# Editing a minibinder against a Bacteroides DUF4248 protein

The starting design is a helical minibinder of 81 residues, set against a DUF4248 domain-containing protein from Bacteroides sp. 224.

Target sequence: MDNEKMFVVKTYLKAELAMMYHPTLSKDAAMYKMRQWILHNDELREAYSRIQGNPRDHYYTPKQVELIVKYLGVPVSHTY

Starting design: PSEKEREAVGKIIDAMSEPPEAIARELKKYLEEFGAESAKKVVEELFPDVLDHLDEKGVDTDKMLEEHPEELIERIAEVLQ

Modelled complex:
């Protein structure tokens, strides 16, 4: 079972992608943890900030998803 | 943003791995040192999901950021418990 082989770079709701990376956490906890991971990786934080746009958006764009996957790897999860 | 401002943001980011009291402390220090306008931008950039959660609970976070930033910081810490 390798969701990474079937992972598609596209628009995701932030909650959706966060729970794919953190499947044992609640929606709110997963989204907070995802934010922590992005911020604590210096290279990812800098690159993401240049393409973030409005931090209050509820989705990640394909470019943001591509960047996240580059630094954090594909999510390995049985959920979306 | 100055080097001191970047260092202060870094301390807030580091506090995200600690108990919520550390986050509140660093945000209040940031608010005191750099003012409400700068603190608003940092809170919106670092904790947007927490602000959305509070908005869903009926809190007017935009108004609180402008008028009651210390109280909002405490609310953020409470959500993160």
């Amino acid at each position: 079972m390798d969701n990474e082989k079937m992972f598609v770079v596209k628009t995701y709701l932030k909650a959706e992608l966060a729970m794919m990376y953190h499947p044992t956490l609640s929606k709110d906890a997963a989204m907070y943890k995802m934010r922590q991971w992005i911020l604590h990786n210096d290279e990812l934080r800098e690159a993401y900030s240049r393409i973030q746009g409005n931090p209050r958006d509820h989705y990640y764009t394909p470019k943001q998803v591509e960047l996240i996957v580059k630094y954090l790897g594909v999510p390995v999860s049985h959920t979306y | 943003p100055s080097e001191k401002e970047r260092e202060a943001v870094g301390k807030i980011i580091d506090a995200m791995s600690e108990p919520p009291e550390a986050i509140a402390r660093e945000l209040k220090k940031y608010l005191e040192e750099f003012g409400a306008e700068s603190a608003k931008k940092v809170v919106e950039e670092l904790f947007p999901d927490v602000l959305d959660h509070l908005d869903e609970k009926g809190v007017d976070t935009d108004k609180m950021l402008e008028e009651h930033p210390e109280e909002l910081i405490e609310r953020i810490a409470e959500v993160l418990q």

On the binder's helix 1, Ile13, Met16 and Ser17 cover a patch formed by target Tyr32, Gln36, Leu39, His40 and Arg45. Binder Leu46, on helix 3, also leans on target Leu39, while Asp52 and Asp55 on helix 4 form salt bridges with Arg56 in a target loop.

All structures and binding effects here, however believable, are computed rather than measured. Each mutant is made from, and compared with, the best design so far, called the template.

## M16A + K29E

Problem: Binder Met16 rests against target Tyr32, Gln36 and Leu39, while binder Lys29 has no lasting contact. What follows from M16A + K29E?

Solution: Predicted binding is sharply reduced, and the template stays. No reliable pose emerges. Alanine may be too small for position 16, but the charge reversal could also contribute.

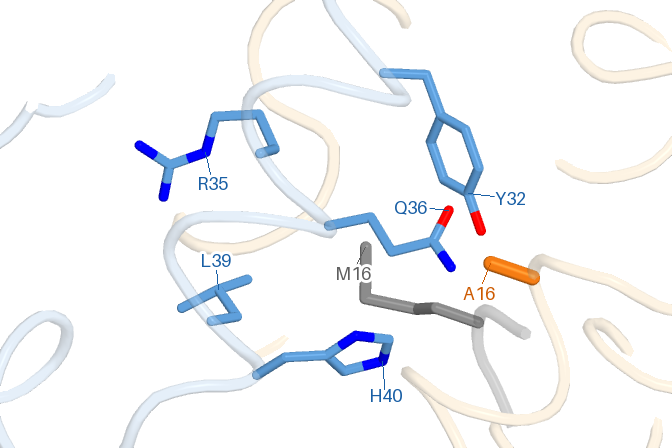
M16A, with the old side chain gray, the new one orange, and target Tyr32, Gln36, Leu39 and their neighbours blue. The close-ups each come from a single predicted structure, whose polar contacts are dashed; the description keeps to bonds found in a majority of the models.

## D14E + H53K

Problem: Binder Asp14 grazes target His40, and binder His53 grazes target Asp28. What does D14E + H53K do?

Solution: This mutant is predicted to bind more tightly and becomes the template. Binder Glu14 remains peripheral, but Lys53 forms a salt bridge with target Asp28. That charge pair is the likelier cause, though neither edit is tested alone.

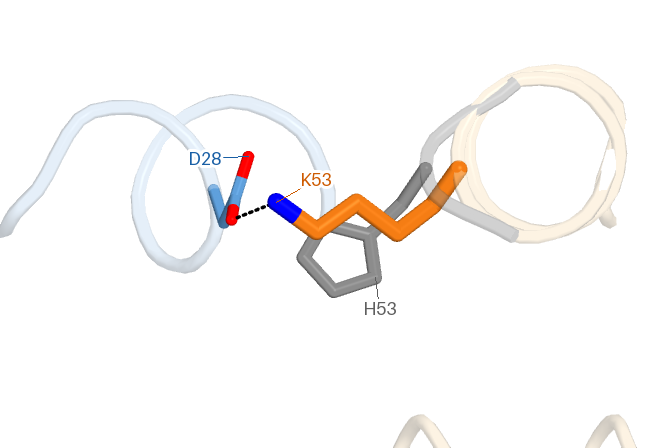
H53K beside target Asp28.

## E44Y + F47N

Problem: Binder Glu44 just reaches target Pro55, and Phe47, in a binder loop, lies against target Tyr32. How does E44Y + F47N fare?

Solution: It is expected to be a much weaker binder and is dropped. Its placement is uncertain. Asparagine may give up useful aromatic packing, or the bulky tyrosine may fit poorly.

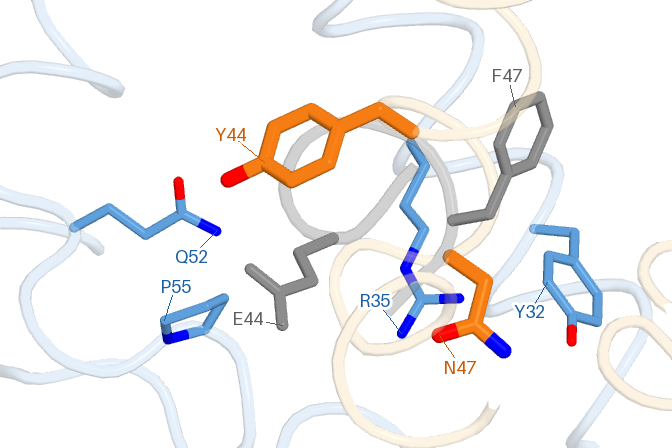
F47N and E44Y with target Tyr32, Arg35, Gln52 and Pro55.

## S17A + D49G

Problem: Binder Ser17 hydrogen-bonds to target Gln36, and binder Asp49 contacts target Met31. What happens with S17A + D49G?

Solution: The pair is predicted to destabilize the complex greatly and is discarded. There is no dependable pose to inspect, but alanine lacks the bonding hydroxyl, and flexible glycine may loosen helix 4.

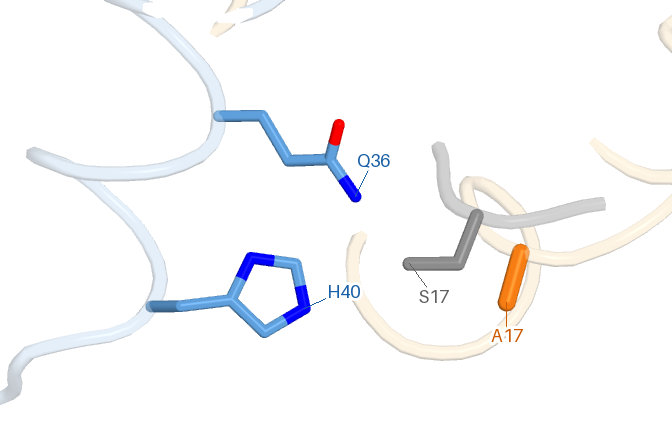
S17A, laid onto the template's pose, near target Gln36 and His40.

## I13V

Problem: Binder Ile13 nestles against target Leu39, His40 and Arg45. Does I13V, which removes one carbon, matter?

Solution: The mutant is predicted to bind more weakly, so isoleucine stays. Valine keeps only target Leu39 of those three partners. The shorter reach apparently outweighs gains elsewhere, including a salt bridge from binder Arg6 to target Glu46.

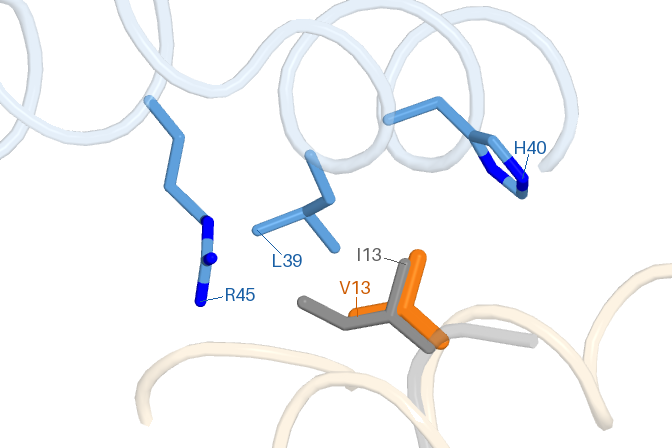
I13V facing target Leu39, His40 and Arg45.

## R6E + I13V + E45K

Problem: Binder Arg6 has no regular partner, Ile13 covers the patch around target Leu39, and binder Glu45 hydrogen-bonds to target Gln52 and, through its backbone, target Arg35. What comes of R6E + I13V + E45K?

Solution: Predicted binding falls steeply, and the template is kept. No convincing pose is found. Beyond the known cost of valine, lysine may be unwelcome near the target's arginines.

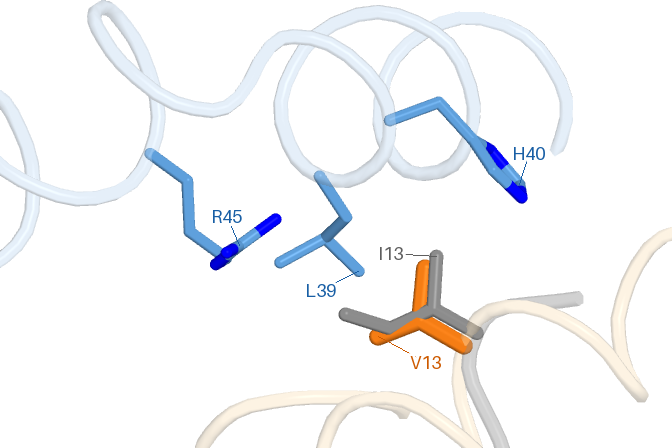
The I13V edit among target Leu39, His40 and Arg45.

## A77K

Problem: Binder Ala77, on helix 6, makes no persistent contact with the target. What is the effect of A77K?

Solution: Predicted binding is essentially unchanged, and the edit is not kept. Lysine finds no partner either, which probably explains the indifference.

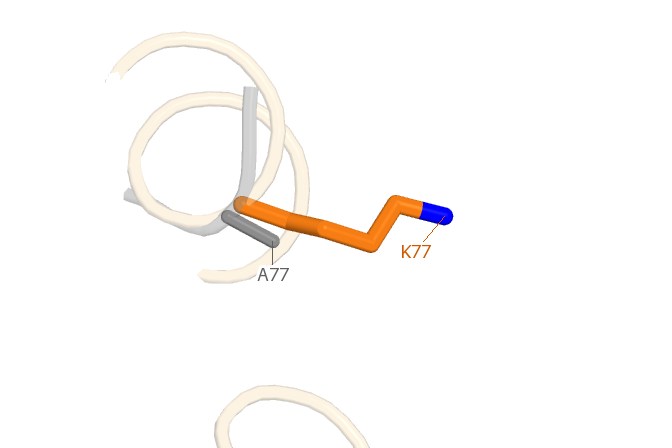
A77K, with no target residue near enough to draw.

## M16T + I23V + D49E

Problem: Binder Met16 spans target Tyr32, Gln36 and Leu39, binder Ile23 brushes target Tyr32, and binder Asp49 meets target Met31. How does M16T + I23V + D49E compare?

Solution: It is expected to be a stronger binder and takes over as the template. Binder Thr16 hydrogen-bonds to target His40, while binder Val23 has no steady contact. Binder Glu49 forms a salt bridge with target Arg35 and, like binder Val79, now lies against target Tyr32. Glutamate's extra reach plausibly helps, although this mutant cannot separate the three edits.

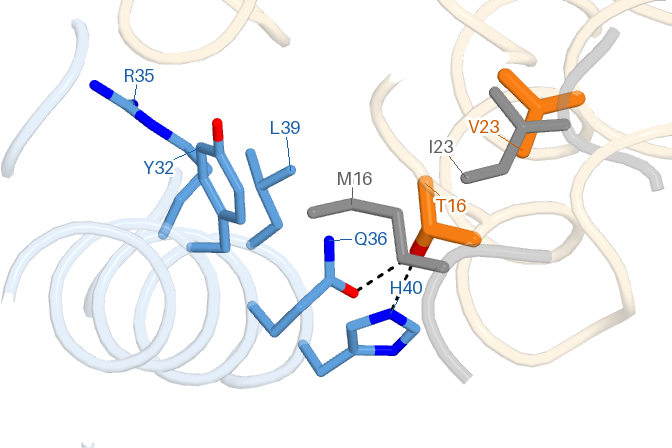
M16T and I23V with target Tyr32, Gln36, Leu39 and His40.

## E45S + E49Y + D52E

Problem: Binder Glu45 skims target Arg35, Gln52 and Pro55. Binder Glu49 and Asp52 pair with target Arg35 and Arg56, respectively. Where does E45S + E49Y + D52E lead?

Solution: Much weaker binding is predicted, so the template stands. The pose is unresolved. Removing two negative charges near target Arg35 is one possible cause.

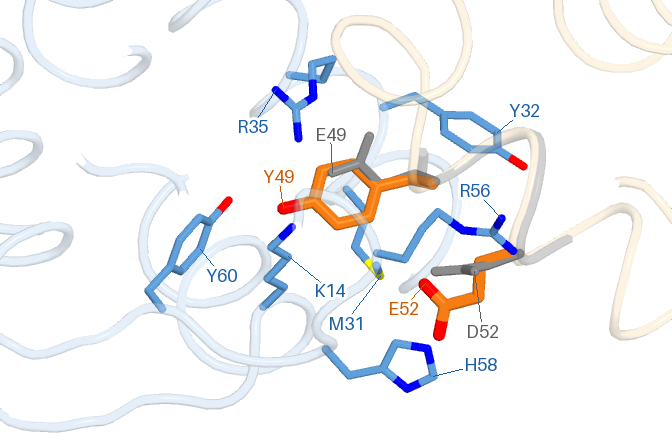
E49Y and D52E, overlaid on the template's pose, with target Tyr32, Arg35, Arg56 and His58.

## E49D

Problem: Binder Glu49 lies along target Tyr32 and pairs with target Arg35. What does E49D, with the same charge on a shorter side chain, do?

Solution: It is predicted to destabilize the complex severely, and glutamate stays. Aspartate only brushes target Met31 and Arg35, and binder Val79 loses target Tyr32. The charge apparently needs glutamate's extra methylene to reach its partner.

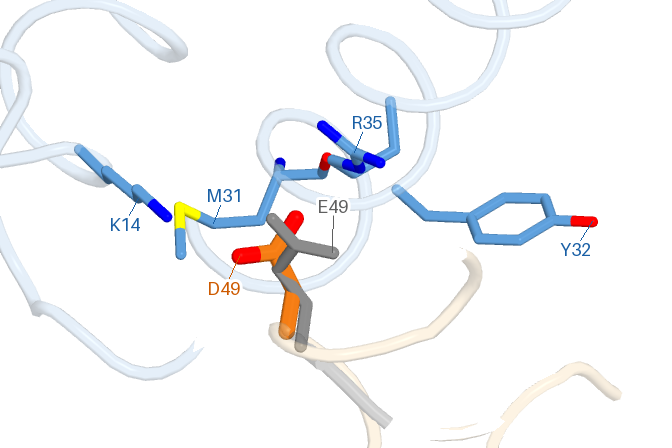
E49D amid target Lys14, Met31, Tyr32 and Arg35.

## I13D

Problem: Binder Ile13 sits against target Leu39, His40 and Arg45, with a backbone hydrogen bond to the histidine. What results from I13D?

Solution: The mutant is expected to be a far weaker binder and is set aside. No trustworthy pose remains. Despite the nearby arginine, burying a charge against leucine is probably costly.

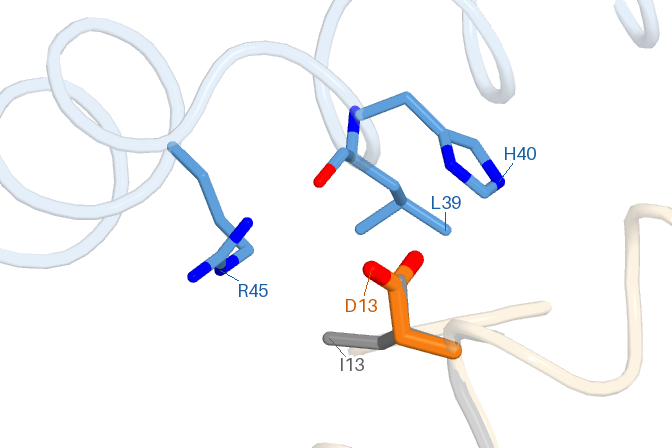
I13D, placed on the template's pose, by target Leu39, His40 and Arg45.

## E49D + D55E + V79A

Problem: Binder Glu49 and Asp55 pair with target Arg35 and Arg56, respectively, and binder Val79 touches target Tyr32. What about E49D + D55E + V79A?

Solution: Predicted binding is greatly reduced, and no edit is kept. Binder Glu55 preserves its salt bridge, but Asp49 rests on target Met31 instead, and binder Ala79 loses contact. E49D alone was very costly, so the other edits cannot be judged.

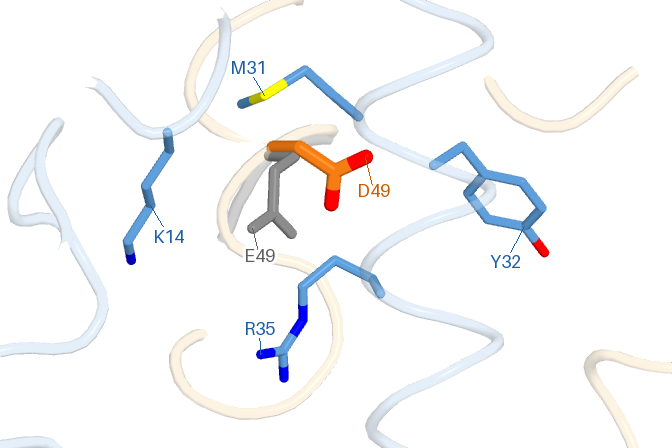
The E49D edit near target Lys14, Met31, Tyr32 and Arg35.

## K53Q

Problem: Binder Lys53 lies against target Asp28 and forms a salt bridge with it. How does K53Q behave?

Solution: Predicted binding stays about level, and lysine is retained. Glutamine keeps the packing without the charge pair, while contacts shift around target Tyr32 and Leu39. The salt bridge thus seems less important than D14E + H53K suggested.

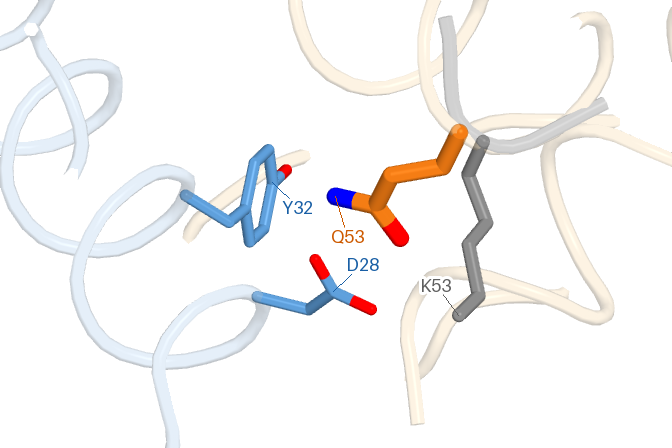
K53Q with target Asp28 and Tyr32.

## D52S

Problem: Binder Asp52 forms a salt bridge with target Arg56. What changes with D52S?

Solution: The edit is predicted to stabilize the complex and joins the template. Serine hydrogen-bonds to the backbone of target Arg56, which also gains a salt bridge from binder Glu44 and a hydrogen bond from binder Thr61. The smaller side chain may let the arginine settle among other partners.

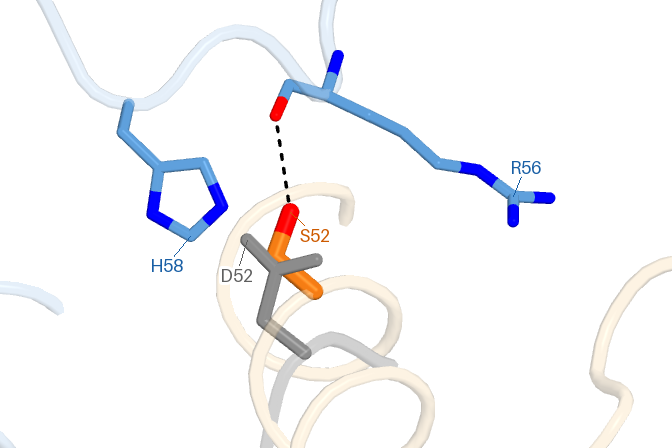
D52S next to target Arg56 and His58.

## T16M

Problem: Binder Thr16 hydrogen-bonds to target His40. What happens when T16M restores the original residue?

Solution: Predicted binding hardly moves, so threonine stays. Methionine again covers target Tyr32, Gln36 and Leu39, and this packing seems to offset the lost hydrogen bond.

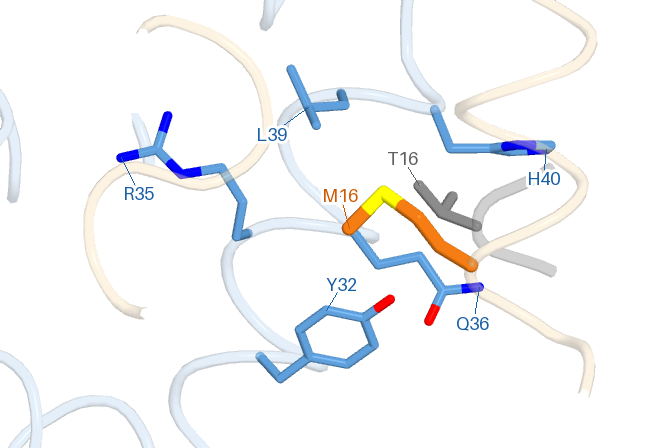
T16M alongside target Tyr32, Gln36, Leu39 and His40.

## T16S + S17N + V79M

Problem: Binder Thr16 and Ser17 hydrogen-bond to target His40 and Gln36, respectively, and binder Val79 leans on target Tyr32. How does T16S + S17N + V79M turn out?

Solution: It is predicted to bind far more weakly and is not adopted. Both hydrogen bonds survive, while binder Met79 only grazes target Tyr32. Lost packing may contribute, but the contacts do not explain so large a drop.

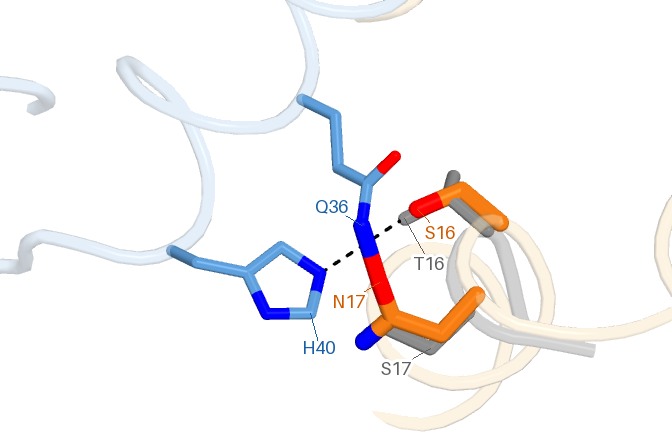
S17N and T16S opposite target Gln36 and His40.

## E45Q + L46K + K53E

Problem: Binder Glu45 lightly contacts target Arg35, Ser49 and Gln52, binder Leu46 rests on target Leu39, and binder Lys53 pairs with target Asp28. What does E45Q + L46K + K53E bring?

Solution: Predicted binding is much reduced, leaving the template in place. No pose can be assigned with confidence. Lysine beside target Leu39 and glutamate facing target Asp28 are both plausible mismatches.

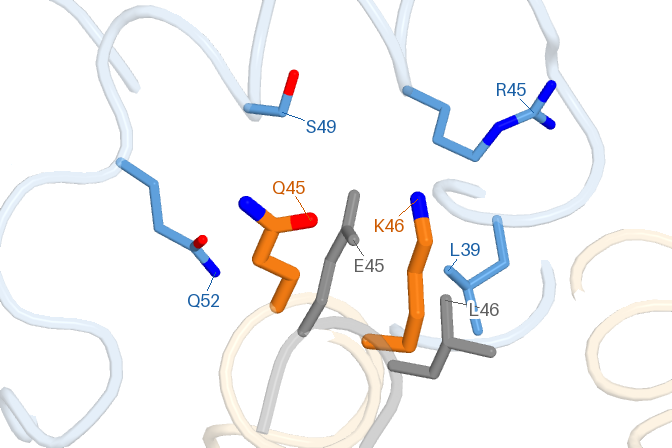
L46K and E45Q with target Leu39, Arg45, Ser49 and Gln52.

## The final design and what the target wants

The best design carries D14E + M16T + I23V + D49E + D52S + H53K. It is predicted to bind far more tightly than the starting design, with a confidently modelled interface.

Final sequence: PSEKEREAVGKIIEATSEPPEAVARELKKYLEEFGAESAKKVVEELFPEVLSKLDEKGVDTDKMLEEHPEELIERIAEVLQ

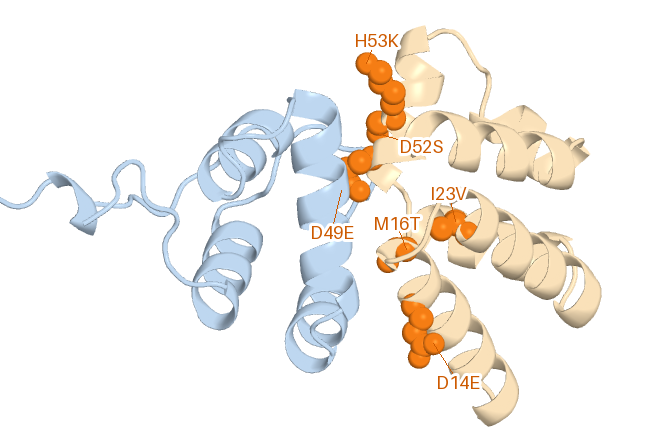
The final complex, with the target pale blue, the binder pale orange and side chains that differ from the start as orange spheres.

The predictions favor hydrophobic cover for target Leu39, supplied by binder Ile13 and Leu46, and for target Tyr32, supplied by binder Val50, Val79 and Leu80. The clearest evidence is at binder position 13, where isoleucine outperforms both valine and aspartate. Position 16 accepts either threonine's hydrogen bond or methionine's packing.

On helix 4, they favor glutamate at position 49, long enough to pair with target Arg35 and Lys14 in the final model. Serine is preferred to aspartate at position 52, while binder Glu44, Asp55 and Asp62 provide the negative charge around target Arg56. Position 53 takes lysine or glutamine against target Asp28.

The predictions argue against shortening binder Ile13 or Glu49, or placing an acid at position 13. More tentatively, since these edits came in groups, they discourage alanine or serine at 16, lysine at 45 or 46, and glutamate at 53.